The target was the transcription elongation factor GreA from a Porticoccaceae bacterium.

Target sequence: MTTYITSQGAANLKKELEFLWSEERPKIVDNVHEAAKNGDRSENGDYIYGKRKLREIDRRIRYITKQLATIQVVRKKPTDRNRIYFSAFVKLRNMENEKIMTFRLVGIDETNPEKRWINFESPLSKSLLGKSASDIIELTTANTVTHYEILEVWY

Starting nanobody, numbered sequentially along the chain: QVQLVESGGGLVQAGGSLRLSCAASGFTSIIIEMAWYRQAPGKEREWVAAINFPVDSIRYADSVKGRFTISRDNAKNTVYLQMNSLKPEDTAVYYCNVAAFTDGGEISEYWGQGTQVTVSA

Predicted structure:
């Protein structure tokens, strides 16, 4: 299964990895080393907190490293910019309550709820794929069916 | 089983050049970074240059910028340090360092034995 990311999303992952490796991790390692010098207090909070933080950092570094090795960077906008594909901005009207919202379909590693940047693999994104302005889509959740009109698509 | 093989050290006159290499073998997990450090007599070991494999980025210590170049062989886990315009203060034992994941998912560092670089006035 191919996972996609935008060019900016890939750049952001690289910047995060560089920050974690070059700045944050060395700081935490130094903190752990300083805490360990109080060796007669092996259960002190600074040492325990530092070790936990270091594990979190290492886990994140591993994740980003694996993603950068396998993820497909989508650099070009599609030829048909009137259809919804990866990285599209989509303006939708909820036909049940007339609310209008804008979403962007992006990779899992660059989602942002505050910007309404949603996972390309989400049910909403899947229902939008291949559609154009004026199309109506149906999204079924556990207990509700919602209809959306596609008002605008852009890149 | 993990091996770091350093080569290229020696004696050179000031203004001269040397090329160090470090070949890493036996790593079964992802290598994050290969780096060069150096240690002069009576001084602490200091970082010199590094190449980060996942992002393919290169960094240098201020003392060597413009004179040293780090590079890698894409077909191998080998890095090189081209040292130009050498100064007596570059005299040190140069160490190869590798940071890589262990099978348990932790990050470990590995060190070579070092190669002596001596720059005469």
């Amino acid at each position: 299964m191919t996972t996609y990311i935008t060019s900016q999303g890939a750049a952001n992952l690289k910047k995060e990895l560089e920050f974690l490796w070059s700045e944050e991790r060395p700081k935490i390692v130094d903190n752990v080393h300083e805490a360990a010098k109080n060796g007669d207090r092996s259960e002190n909070g600074d040492y325990i907190y530092g070790k936990r933080k270091l594990r979190e950092i290492d886990r994140r570094i591993r994740y980003i490293t694996k993603q950068l090795a396998t993820i497909q960077v989508v650099r070009k906008k599609p030829t048909d910019r009137n259809r919804i594909y990866f990285s599209a901005f989509v303006k939708l009207r909820n036909m049940e309550n007339e609310k209008i919202m804008t979403f962007r379909l992006v990779g899992i590693d660059e989602t942002n709820p505050e910007k309404r940047w949603i996972n390309f693999e989400s049910p909403l994104s899947k229902s939008l794929l291949g559609k154009s302005a004026s199309d109506i889509i149906e999204l079924t959740t556990a207990n509700t069916v919602t209809h959306y009109e596609i008002l605008e698509v852009w890149y | 089983q993990v091996q770091l093989v350093e080569s290229g050290g020696g004696l050179v006159q000031a203004g001269g050049s040397l090329r160090l290499s470090c070949a890493a073998s036996g790593f079964t997990s992802i290598i994050i970074e290969m780096a060069w450090y150096r240690q002069a007599p009576g001084k602490e070991r200091e970082w010199v240059a590094a190449i980060n494999f996942p992002v393919d980025s290169i960094r240098y210590a201020d003392s060597v910028k413009g004179r040293f170049t780090i590079s890698r062989d894409n077909a191998k886990n080998t890095v090189y340090l081209q040292m130009n315009s050498l100064k007596p203060e570059d005299t040190a034992v140069y160490y190869c360092n590798v940071a890589a994941f262990t099978d348990g998912g932790e990050i470990s560092e590995y060190w070579g034995q070092g190669t002596q670089v001596t720059v005469s006035a």

Nothing was tested at the bench; all structures and binding outcomes are model predictions.

## Trial 1

E33N in CDR1 and N52Q in CDR2 together ranked better than the starting nanobody. Asn33 kept the hydrogen bond and packing that Glu33 had with target Trp21, without the charge. Asn52 had only grazed the target, whereas the longer Gln52 hydrogen-bonded to the backbone of target Leu17 and packed against Trp21. That extra reach may have helped, though neither replacement was tried alone. This design became the template, the best so far and the basis for further trials.

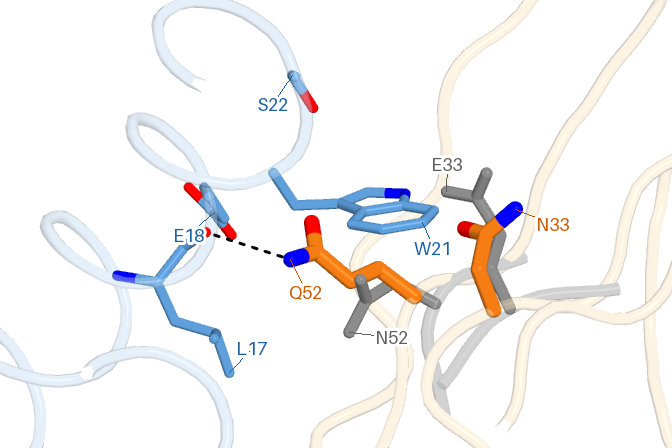
N52Q and E33N near target Leu17, Glu18, Trp21 and Ser22, with old side chains gray, new ones orange and target residues blue. These views use one predicted model apiece and draw its polar contacts as dashes; the text follows the consensus of the predictions, so the two can differ.

## Trial 2

A99F and I107M, both in CDR3, were predicted to be severely damaging. In the template, Ala99 lay against target Trp21, and Ile107 against Trp21, Arg25 and Asp58. The variant could not be placed reliably on the target and was dropped. A phenyl ring may have crowded the space that suited alanine, but the flexible methionine could also have been responsible.

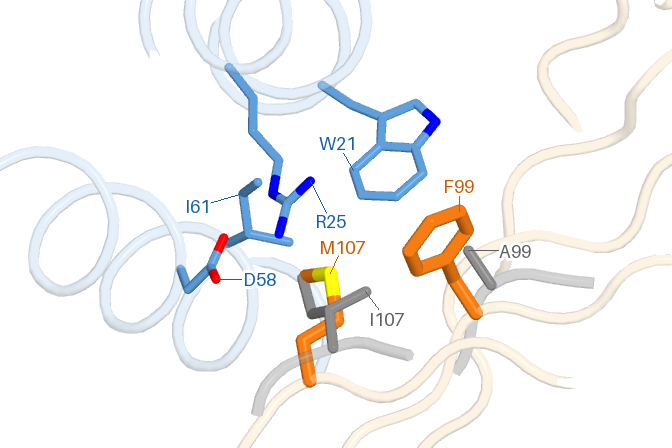
I107M and A99F with target Trp21, Arg25, Asp58 and Ile61.

## Trial 3

Pairing N33T with F101N made the nanobody far less likely to bind, by the model. Asn33 had hydrogen-bonded to target Trp21, and Phe101 in CDR3 had covered target Ile61 and Arg62. No dependable complex emerged. Threonine may have been too short for the bond, or asparagine too small and polar to stand in for the ring. The template was kept.

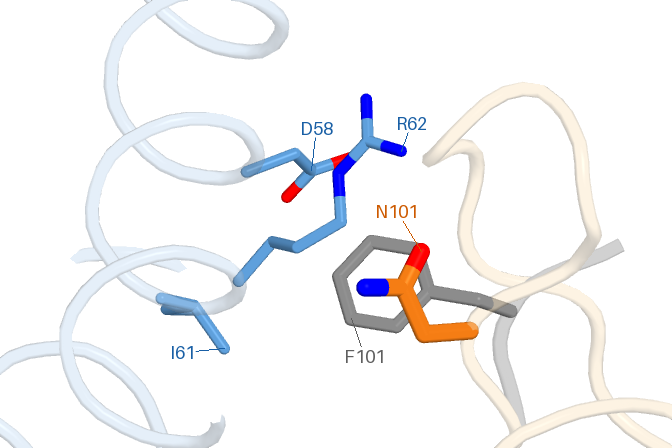
F101N by target Asp58, Ile61 and Arg62, with the variant overlaid on the earlier design's pose.

## Trial 4

The calculation strongly disfavored A99G with F101Y. Glycine removed the methyl group that had touched target Trp21 and probably loosened the loop, while tyrosine added a hydroxyl to the ring beside target Ile61 and Arg62. The binding pose was too uncertain to show which mattered, and neither was retained.

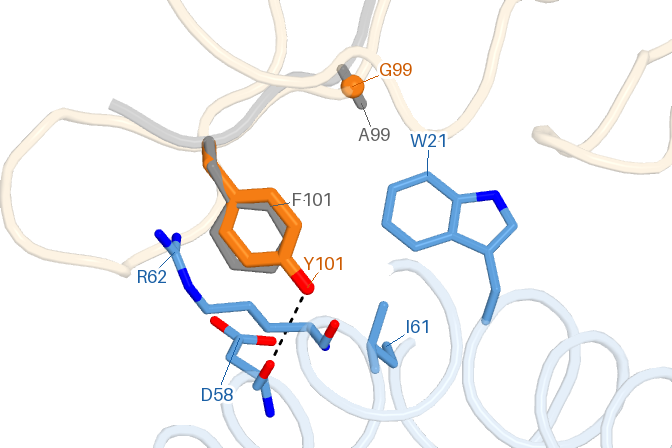
F101Y and A99G with target Trp21, Asp58, Ile61 and Arg62.

## Trial 5

F101W combined with G105N ranked far worse than the template and was discarded. Both enlarged CDR3 near target Arg62, which Phe101 had packed against and Gly105 had only brushed. The larger indole may not have fitted, or the loop may have needed glycine's flexibility; without a trustworthy pose, the cause stayed open.

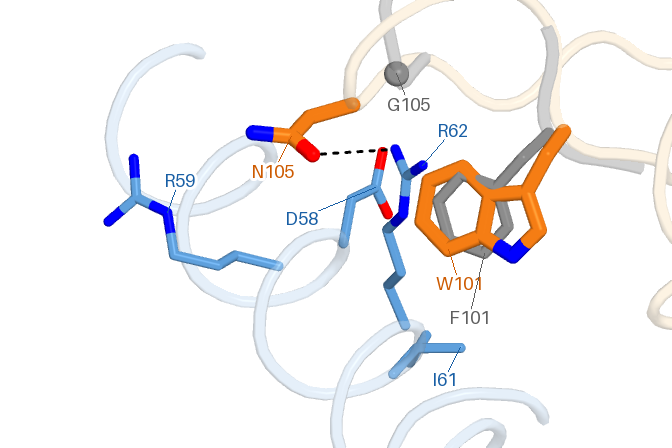
F101W and G105N with target Asp58, Arg59, Ile61 and Arg62.

## Trial 6

Q52L was predicted to improve binding. Leucine gave up glutamine's hydrogen bond to the backbone of target Leu17, but packed against Leu17 and Glu18 as well as Trp21. Covering this largely nonpolar patch of helix was apparently worth more than the polar bond. The Leu52 design became the template.

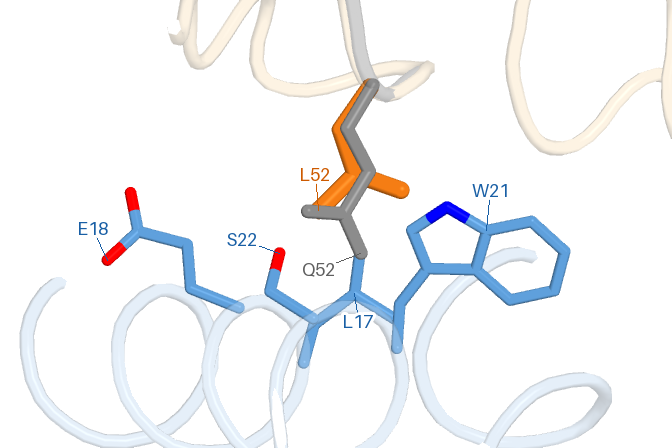
Q52L among target Leu17, Glu18, Trp21 and Ser22.

## Trial 7

I32L, in CDR1, was predicted to be tolerated, with no clear gain. Leucine rested against target Trp21 and Ile61 just as isoleucine had, suggesting that hydrophobic bulk mattered more here than the position of the branch. Ile32 stayed.

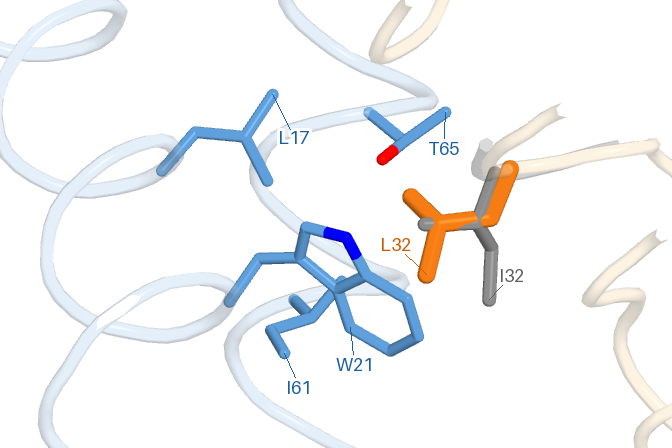
I32L with target Leu17, Trp21, Ile61 and Thr65.

## Trial 8

With I58T in CDR2, the ranking was essentially unchanged. Neither isoleucine nor the smaller, more polar threonine made lasting contact with GreA, which probably explained the indifference. The template kept Ile58.

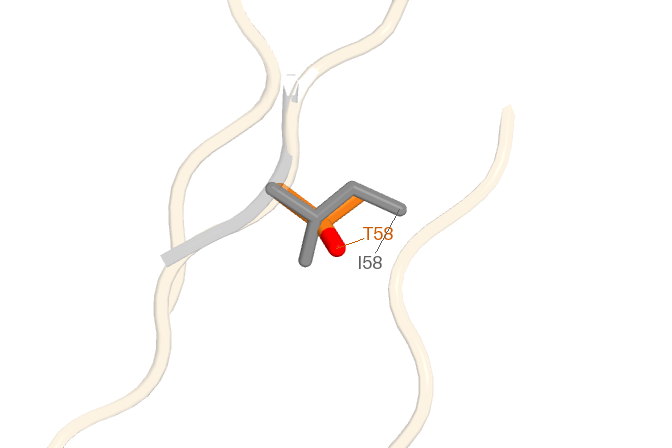
I58T, with no target residue close enough to be drawn.

## Trial 9

E106G left the nanobody about as likely to bind, by the model. Glu106 in CDR3 had no consistent partner on the target, and glycine found none, so removing the acidic side chain seemed to cost little. It was not carried forward.

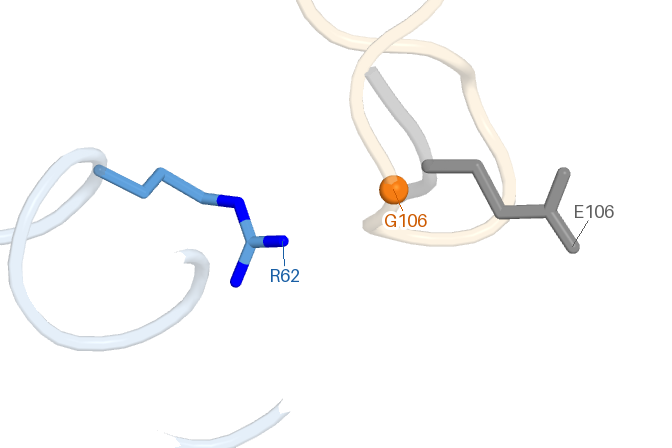
E106G near target Arg62.

## Trial 10

S57K together with E106G was predicted to impair binding, and the template stood. Ser57 in CDR2 had hydrogen-bonded to target Glu18; lysine still packed there, but lost that bond and formed no salt bridge despite its opposite charge. Gly106 just grazed target Asp58, and binder Ile30 lost contact with target Lys66. Since E106G alone had been neutral, S57K was the likelier cause, perhaps because lysine was too long to engage the carboxylate.

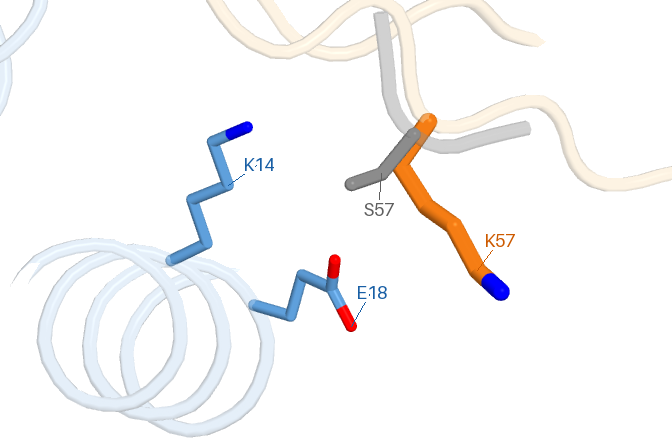
S57K beside target Lys14 and Glu18.

## Trial 11

F101Y and I107V were heavily disfavored by the calculation. Tyr101 kept the packing on target Ile61 and Arg62 and added hydrogen bonds to the backbone of Asp58 and Arg62. Val107 touched target Trp21, Arg25 and Asp58, as isoleucine had. The contacts therefore did not explain the decline, though valine may have filled its space less well or the hydroxyl may have been costly to bury. Both were dropped.

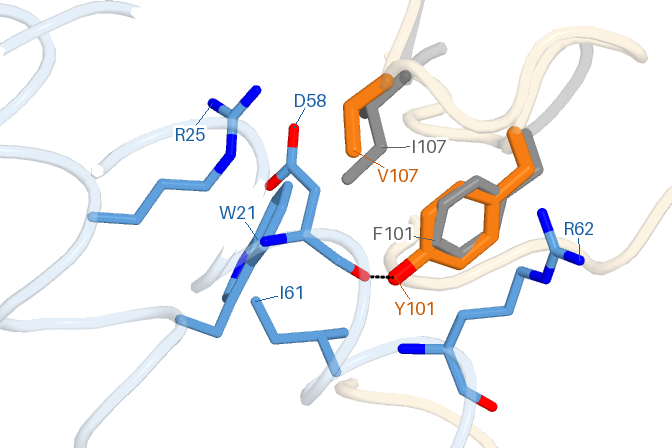
F101Y and I107V with target Trp21, Arg25, Asp58, Ile61 and Arg62.

## Trial 12

The CDR2 replacements F53V and V55I were predicted to be advantageous. Phe53 had only skimmed target Leu17 and Thr65, and valine made no persistent contact. Ile55 kept Val55's packing on target Lys14 but lost Leu17, which binder Pro54 picked up. Binder Ser57 no longer packed on target Glu18, while the backbone of binder Ile107 gained hydrogen bonds to target Arg25 and Asp58. The nanobody may have settled more comfortably, but neither replacement could be credited alone. The pair entered the template.

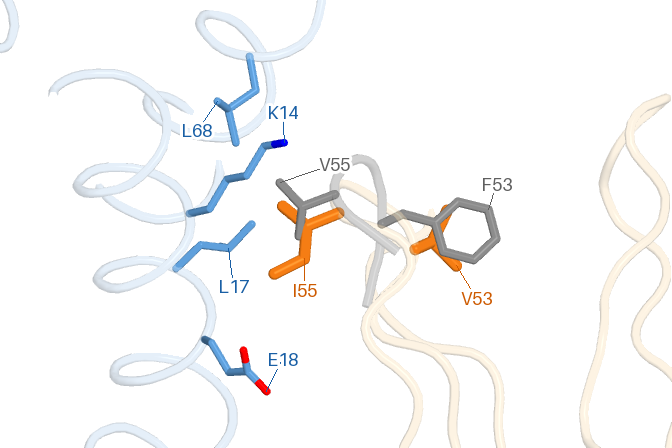
V55I and F53V with target Lys14, Leu17, Glu18 and Leu68.

## Trial 13

A design carrying R59N and F101Q ranked much worse and was set aside. Binder Arg59 had formed a salt bridge with target Glu18, which the short, neutral asparagine hardly reached. Gln101 hydrogen-bonded to the backbone of target Asp58 and still lay against Arg62, but lost phenylalanine's packing on Asp58 and Ile61. Losing either the charge pair or the nonpolar cover could have accounted for the result.

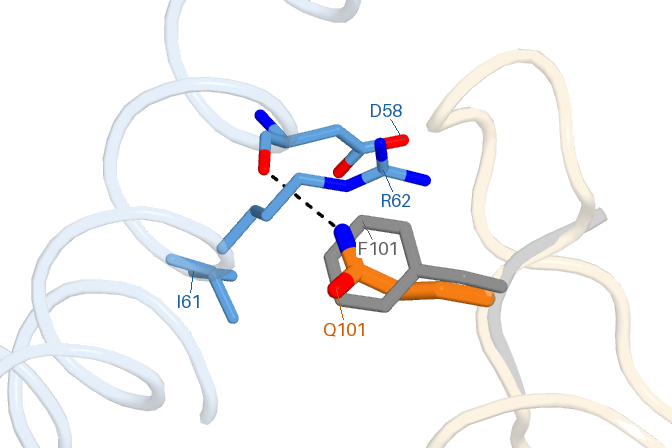
F101Q with target Asp58, Ile61 and Arg62.

## Trial 14

I107E by itself was predicted to impair binding severely. Isoleucine had nestled among target Trp21, Arg25, Asp58 and Ile61. Glutamate left that site for a salt bridge with target Arg62, and the pose shifted: binder Ile32 traded Trp21 and Ile61 for Arg62, and binder Ile30 moved from target Thr65 to Ala69. A carboxylate probably could not be accommodated between nonpolar side chains and the acidic Asp58. Ile107 was retained.

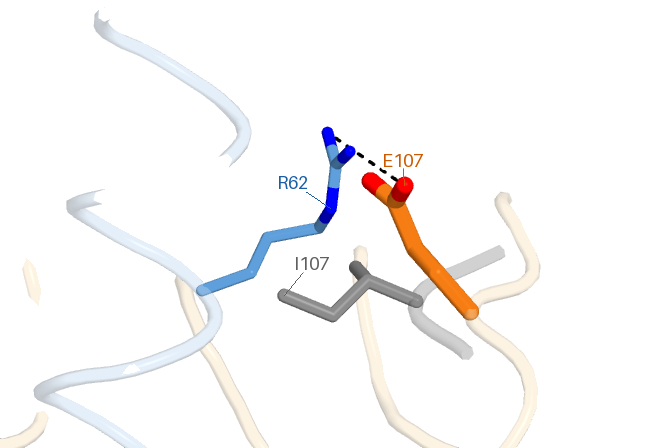
I107E and target Arg62, with the old binder overlaid on the new pose.

## Trial 15

For G105E, the predicted effect was neutral. Gly105 had lightly touched target Asp58 and Arg62, whereas glutamate formed a salt bridge with target Arg59. The backbone of binder Gly104 gained a hydrogen bond to target Arg62, while that of Ile107 lost its bond to target Arg25. These changes may have cancelled, and an exposed salt bridge often adds little. The template kept Gly105.

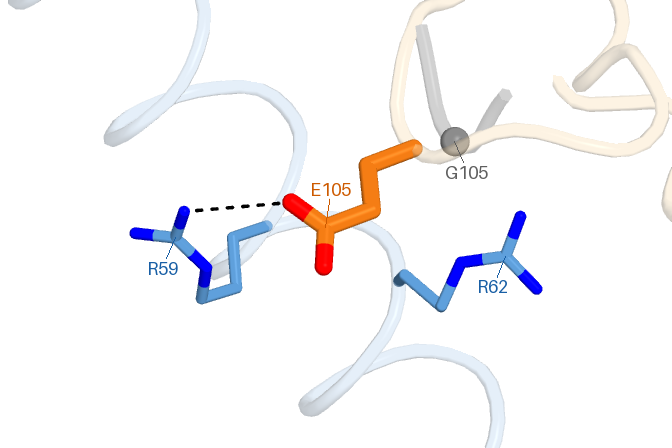
G105E near target Arg59 and Arg62.

## The resulting design

The best design came from trial 12 and carried E33N, N52L, F53V and V55I. It ranked far better than the start, with a confidently predicted interface.

Final sequence: QVQLVESGGGLVQAGGSLRLSCAASGFTSIIINMAWYRQAPGKEREWVAAILVPIDSIRYADSVKGRFTISRDNAKNTVYLQMNSLKPEDTAVYYCNVAAFTDGGEISEYWGQGTQVTVSA

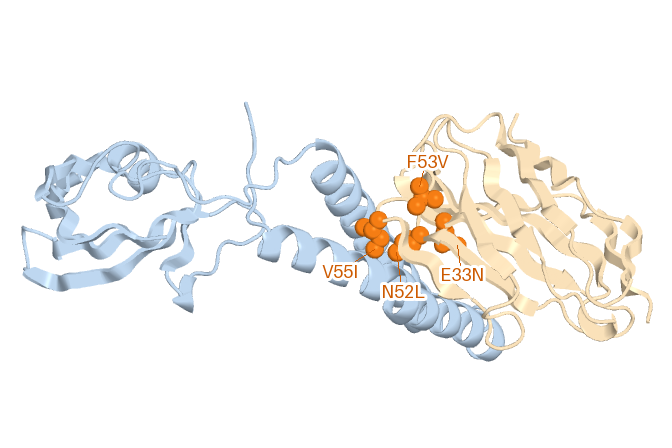
The whole final complex, with GreA pale blue, the nanobody pale orange and side chains differing from the start as orange spheres.

The predictions favored nonpolar cover of the helical surface around target Trp21, Leu17 and Ile61. Binder Ile32, Ala99, Leu52 and Ile107 surrounded Trp21, with Asn33 supplying a hydrogen bond. Leucine outranked glutamine at position 52 and matched isoleucine at 32. Phe101 covered target Ile61 and Arg62, while binder Ile30, Pro54 and Ile55 extended the packing to target Thr65, Lys66, Leu17 and Lys14. Target Glu18 was served by a short hydrogen-bond donor, binder Ser57, and a long cation, binder Arg59.

The calculation argued against an acidic side chain at binder position 107 and probably against lysine at 57. Every design that altered Ala99 or Phe101 ranked far worse, although always with a second replacement, so keeping both was the cautious choice. Positions 58, 105 and 106 tolerated the single replacements tried. Overall, the predictions favored preserving snug hydrophobic packing, and a new hydrogen bond or salt bridge was no guarantee of improvement.